Mutating a nanobody against Gallaecimonas aminodeoxychorismate lyase

The starting design is a 121-residue nanobody that sets all three CDR loops against aminodeoxychorismate lyase from Gallaecimonas. All structures and effects described here come from computer modelling and, however plausible, have not been checked by experiment.

Target: MLSLEPYPSRLQYGDGHFTTVRVSAGLPVNWQAHQYRLDEACARLAMAPIDWQALTPAVMAEAKLQGQGGLKILVARAPGGRGYKPGPGENHIWLSRFAEPAHYPQWRQAGISLAQLPITLGSSPLLAGLKHCNRLEQVLAAQALIELNCDDGILLDESGHVVSAISANVFWFNDGKLHTPSLDKAGVQGTLRSQILAQSSVLVGRWGFDALLAADEVFITNALMGVVPVRRIEPKHFGDFSQTRSLINNLQL

Starting nanobody: QVQLVESGGGLVQAGDSLRLSCAASGLFFNYYYMGWFRQAPGREREFVASIQQSGNTEYGTDSVKGRFAISRDNAKNTMYLQMNSLKPEDTAVYYCAAAFEALSEESYRYWGQGTQVTVSS

The predicted pose of the binder on its target:
Amino acid sequence: MLSLEPYPSRLQYGDGHFTTVRVSAGLPVNWQAHQYRLDEACARLAMAPIDWQALTPAVMAEAKLQGQGGLKILVARAPGGRGYKPGPGENHIWLSRFAEPAHYPQWRQAGISLAQLPITLGSSPLLAGLKHCNRLEQVLAAQALIELNCDDGILLDESGHVVSAISANVFWFNDGKLHTPSLDKAGVQGTLRSQILAQSSVLVGRWGFDALLAADEVFITNALMGVVPVRRIEPKHFGDFSQTRSLINNLQL
Amino acid sequence: QVQLVESGGGLVQAGDSLRLSCAASGLFFNYYYMGWFRQAPGREREFVASIQQSGNTEYGTDSVKGRFAISRDNAKNTMYLQMNSLKPEDTAVYYCAAAFEALSEESYRYWGQGTQVTVSS
């Protein structure tokens, strides 16, 4: 369908950022962490600060209407300016309700399969950690996954280090110690990842894909799915999720 | 508005102890790595110690390991550096810094103004 608009959003430059909030019992889960994520992104991108007095009641109202599911908050820089040069003004903010994917309960219980993806992430220390709107690498990764017959896939950076799944952070247990990749050069700092790092001892560093194959247990996380164990990364099969389940219970995830 | 404010510096004699404090505001302290750096006159800034959100610590050089102890109190949004057996070479401006995670100095986004520590022989 062709649609013509008289004005472009700055989203045409990916000039924005977002967060996905799980809604449970009509309330946004982990709301303070999502607020801090959006504030941090605005600060790092030199965008106008968010007016939380105006926005929080709208979020609470949308969460109430949602009941159970997800709420996306999308923040775009004010329109105007010439080319890349930003104009003055307040950010444009969209709220979108959506249902939790129907397969998430089964994923949490039975675990998922992961493939190694053929797409690598570029190094971008300036933007690393942000959930910004420049997501074409993840779109291409999702397309590559279609042919790999797995539930999700692992993205490496250009140096061959594990970064994340397509839309989730990755963790693993090895010798009783919890590990997660550094996101200082690529990837998204998930709100659940931040919560896990705040509440438990985690080794943060750089590892190749073989670290996952050598792990005792692997799981992925994002705010909407929670913690999802990995049952298979070929040729490795994981039959024991007990450390992952213990972490979920101990941190009330 | 993130602010990191150091305190506890001063003039001491070799062999003395000092405890530095860094009070943080305007950030969700529990989600940040905290670190101490120092810069002596005419020298590059160097890493002293860091502490993860959960309490795991790392120290920069063997010369500070075993003498310095970093700690944090998440309830008070405060990080500490206990410096024992001070030497004249520890004389520097000490900086508090914060990052979401830190594998290098470049990872730290927020910095305090520094507090002077002077150790005389």

Numbering runs sequentially along each chain, not by an antibody scheme. CDR1 lies across helical target residues, including Tyr36 and Ser194. CDR2 meets the target around Leu197 to Ser201, while CDR3 spans from Glu40 and Arg44 to Arg193 and the loop around Ser182. Each mutant is built on, and compared with, the best design so far, called the working design.

1. F100R. The binder's Phe100, in CDR3, rests against target Glu40 and Gln189. The mutant is predicted to bind more tightly and becomes the working design. Arg100 keeps the Gln189 contact, forms a salt bridge with Glu40 and hydrogen-bonds to Ser194, although binder Tyr110 loses its bond to Glu40. This polar patch probably suits a charged hydrogen-bond donor better than a phenyl ring.

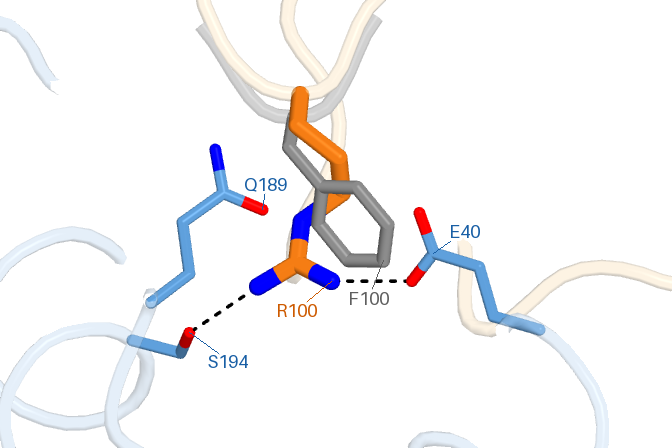
F100R beside Glu40, Gln189 and Ser194, with the old side chain gray, the new one orange and target residues blue. Throughout, dashed lines are the polar contacts of just the one model drawn; the description keeps to bonds found in a majority of the models.

2. S54A. In CDR2, Ser54 now only grazes target Leu197, Ala198, Ser200 and Ser201. Alanine makes a better predicted binder and is kept. It settles against Ser200, and binder Asn56 comes to rest on Ser201. A methyl group may fit here more easily than a hydroxyl with no steady partner.

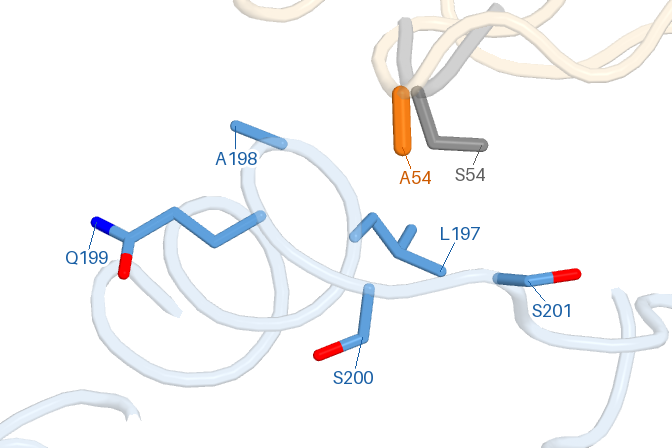
S54A with target residues Leu197 through Ser201.

3. R100F. This reversion removes the arginine that pairs with target Glu40, bonds to Ser194 and touches Gln189. Predicted binding is weaker, so Arg100 stays. Phenylalanine simply leans on Glu40 and Gln189, and binder Glu101 loses a hydrogen bond to Gln189. Tyr110 regains its bond to Glu40, but that apparently cannot replace arginine's interactions.

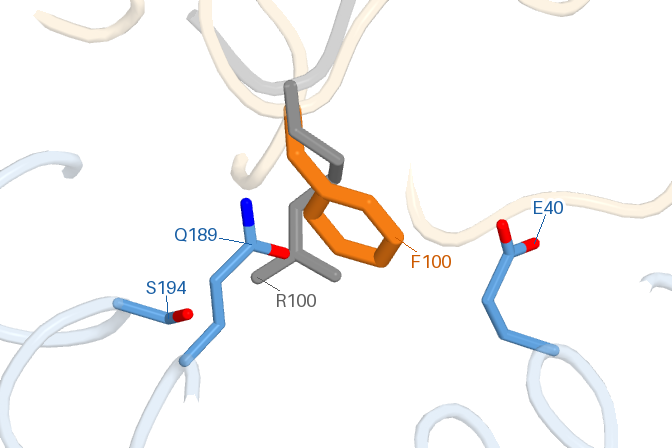
R100F near Glu40, Gln189 and Ser194.

4. N30S. Asn30, in CDR1, makes only glancing contact with target Ala198. The mutant is predicted to bind about as well and is not adopted. Serine is just as peripheral, which probably explains the indifference, though binder Phe28 picks up a contact with Ala33.

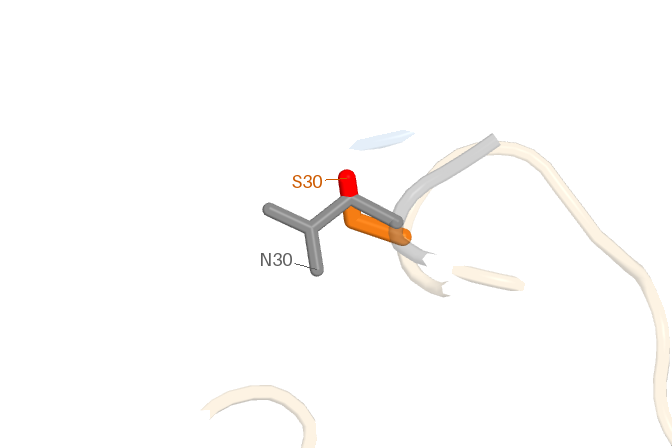
N30S, with no target residue near enough to be drawn.

5. E101Q. Glu101, in CDR3, forms a salt bridge with target Arg193, lies along Ser182 and Leu183, and hydrogen-bonds to Ser182, Gln189 and the Leu183 backbone. This mutant is predicted to bind far more weakly and is discarded. Gln101 touches Ser182 and Val204 and still hydrogen-bonds to Arg193, but the charge pairing and the other bonds vanish. A new bond from binder Gln52 to the Val202 backbone does not rescue it. Since glutamine is nearly the same size as glutamate, the missing carboxylate is the likely cause.

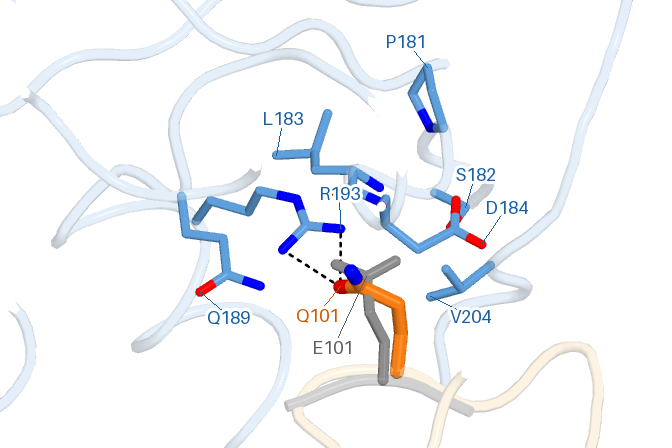
E101Q among Ser182, Leu183, Gln189, Arg193 and Val204.

6. Y31F/R100N. Tyr31, in CDR1, covers target Ala33, Ser194 and Ala198, while Arg100 engages Glu40, Gln189 and Ser194. Predicted binding is essentially unchanged, and the working design stands. Phe31 keeps tyrosine's contacts and adds Gln32 and Tyr36, while Asn100 hydrogen-bonds to Tyr36 and Glu40. Neighbors shift too, with binder Leu103 trading Ser182 and Arg206 for Asp184. The new contacts may offset the lost salt bridge, but the two mutations cannot be judged separately.

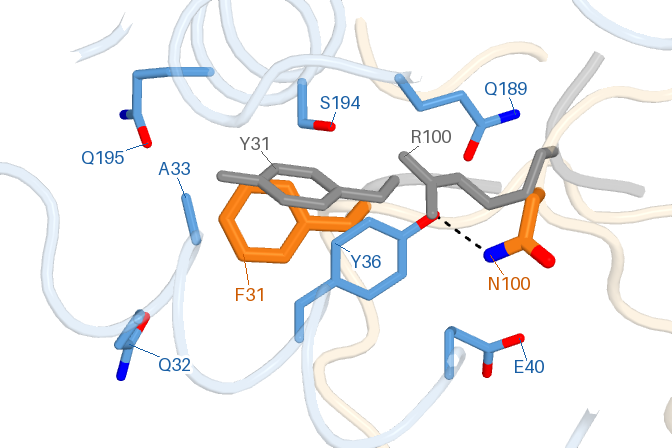
Y31F/R100N with Gln32, Ala33, Tyr36, Glu40, Gln189 and Ser194.

7. Y110K. Tyr110, in CDR3, has no lasting target contact in the working design. Lysine gives a poorer predicted binder and is dropped. It finds no partner either, and binder Glu101 loses its bond to Gln189. Direct contacts do not explain the result; tyrosine may help support the shape of CDR3.

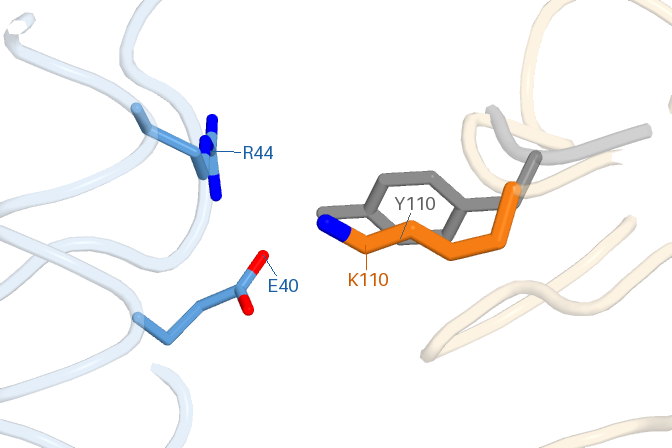
Y110K with target Glu40 and Arg44.

8. F28Y/Y33V. Both positions are in CDR1, where Phe28 sits against target Gln32 and Tyr36, and Tyr33 has no consistent contact with the target. Together the mutations are predicted to tighten binding, and both join the working design. Tyr28 retains only the Tyr36 contact, and Val33 makes no steady contact. Nothing in these contacts accounts for the gain, and neither mutation can take the credit alone.

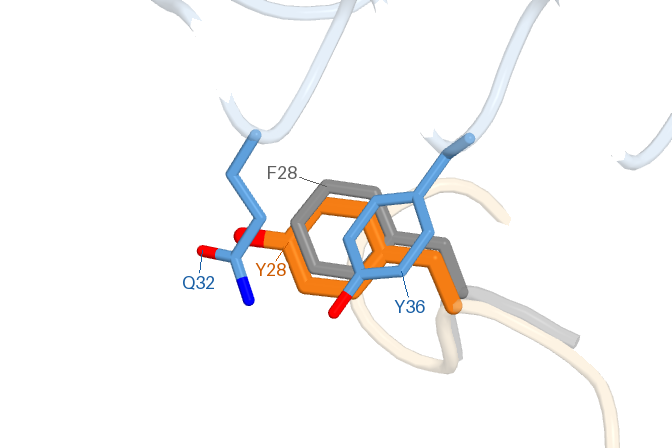
F28Y beside Gln32 and Tyr36.

9. Q53V/N56L. In CDR2, Gln53 lies against target Leu197 and Ala198, and Asn56 against Ser201. The pair is predicted to bind more weakly and is set aside. Val53 reaches only Ala198, and Leu56 just brushes Ser201 and Val202. Binder Gln52 gains a bond to the Val202 backbone, but Tyr31 loses Ala33 and Ala198, and Glu101 loses Val204. The fit seems to loosen across all three loops, and either mutation could be responsible.

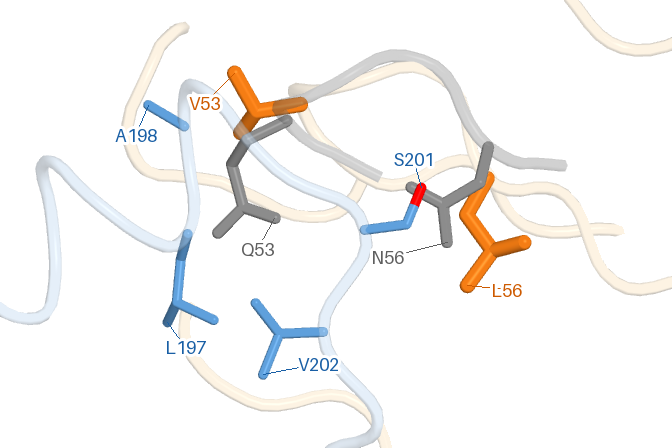
Q53V/N56L with Leu197, Ala198, Ser201 and Val202.

10. E101D. At this point Glu101 pairs with target Arg193, hydrogen-bonds to Ser182 and the Leu183 backbone, and contacts Val204. The result is a better predicted binder, so aspartate is carried forward. Asp101 preserves the salt bridge and backbone bond and still touches Ser182 and Val204, though the Ser182 hydrogen bond goes. Binder Leu103 gains Gly205, while Asn56 loses Ser201. The shorter side chain may deliver the same charge with less flexibility to give up on binding.

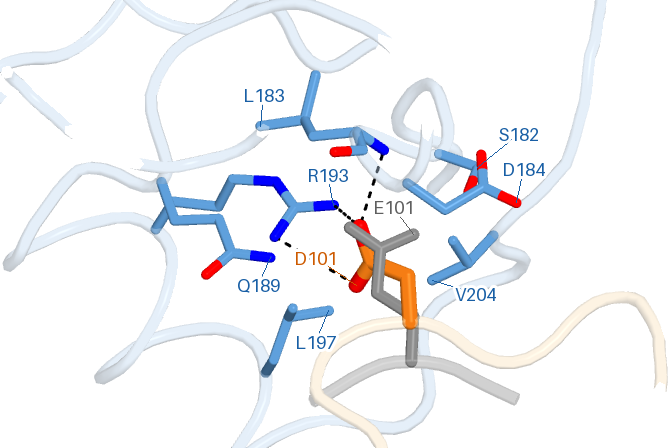
E101D among Ser182, Leu183, Arg193 and Val204.

11. D101A. Asp101 holds the salt bridge to target Arg193 and the bond to the Leu183 backbone, nestled against Ser182 and Val204. With alanine, predicted binding is much weaker, and Asp101 remains. Of those contacts only Ser182 survives, and a new hydrogen bond from binder Asn56 to Ser201 does not compensate. Both neutral replacements fare badly here, which points to the negative charge as the main requirement.

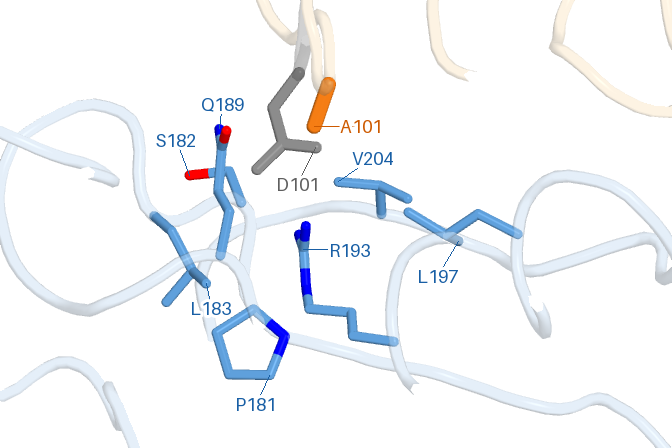
D101A with Ser182, Leu183, Arg193 and Val204.

12. R100L. Arg100 still links target Glu40 and Ser194 while lying against Gln189. The leucine mutant is a poorer predicted binder and is not kept. Leu100 touches only Gln189, although binder Tyr110 bonds to Glu40 again and Tyr31 reaches Gln195. Like phenylalanine, leucine has no side-chain hydrogen-bond donor for Glu40, whereas arginine and asparagine do, which may explain the pattern.

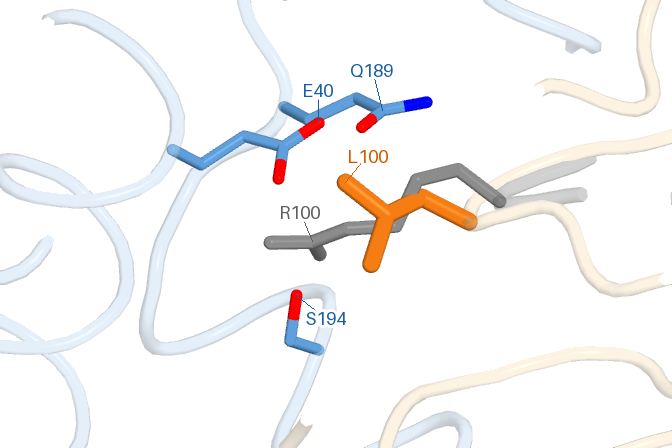
R100L near Glu40, Gln189 and Ser194.

13. S107A. Ser107, in CDR3, hydrogen-bonds to target Asp184. The mutation leaves predicted binding about the same, so serine stays. Ala107 loses the bond and hardly reaches Asp184. The bond seems to be worth little, perhaps because water can satisfy both partners equally well.

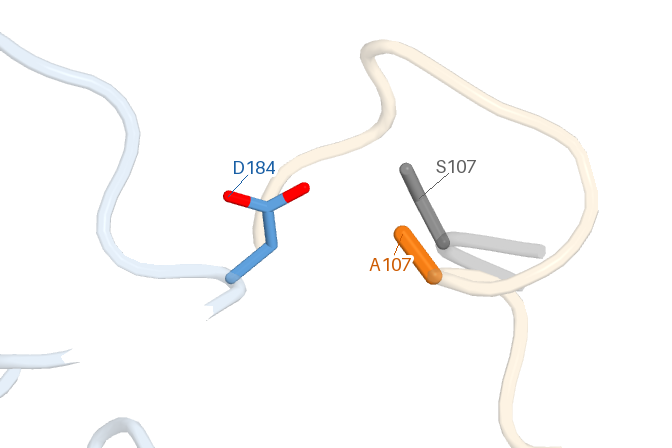
S107A beside Asp184.

14. Y31T. The ring of Tyr31 spans target Ala33, Ser194 and Ala198. This mutant is predicted to bind more weakly, and tyrosine is retained. Thr31 contacts only Ser194, though binder Tyr28 now reaches Ala33. Threonine is probably too small to cover a helical surface that both tyrosine and phenylalanine can span.

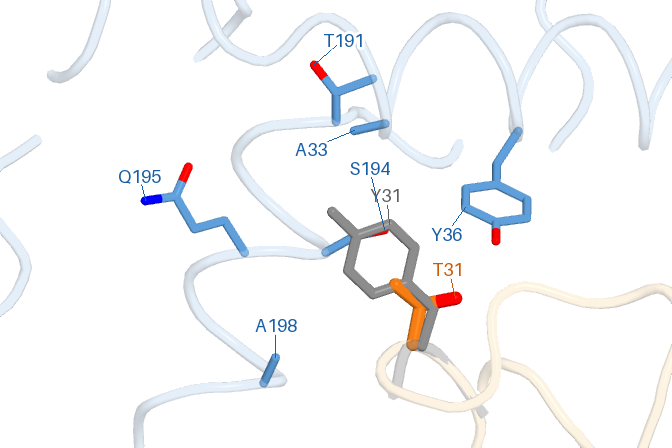
Y31T with Ala33, Tyr36, Ser194 and Ala198.

The best design overall is mutant 10, which carries F28Y/Y33V/S54A/F100R/E101D. It is predicted to bind far more tightly than the starting design, and its interface is modelled with confidence.

Final nanobody: QVQLVESGGGLVQAGDSLRLSCAASGLYFNYYVMGWFRQAPGREREFVASIQQAGNTEYGTDSVKGRFAISRDNAKNTMYLQMNSLKPEDTAVYYCAAARDALSEESYRYWGQGTQVTVSS

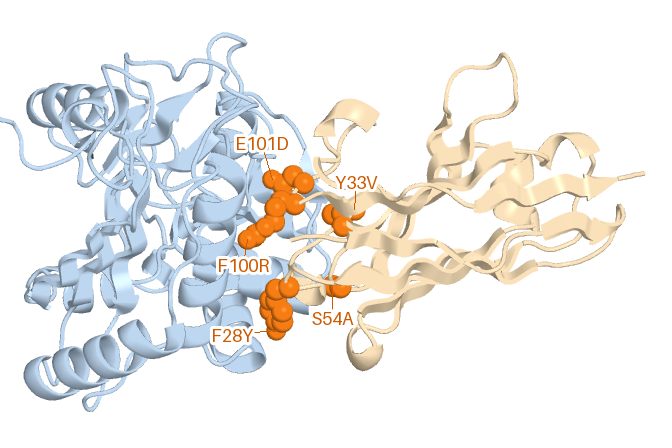
The final complex, with the target pale blue, the binder pale orange and side chains that differ from the start as orange spheres.

Above all, the predictions favor a carboxylate at binder position 101, facing target Arg193 and the Leu183 backbone, with aspartate ahead of glutamate. At 100 they favor arginine, which reaches both Glu40 and Ser194; asparagine holds level when paired with Phe31, its only test. Position 31 appears to want an aromatic ring over Ala33, Ser194 and Ala198, and at 54 alanine is preferred to serine beside Ser200. Tyr28 and Val33 are favored as a pair, while positions 30 and 107 tolerate the small replacements tried. The models argue against a neutral residue at 101, a hydrophobic one at 100, threonine at 31, lysine at 110, and the hydrophobic Val53/Leu56 combination in CDR2.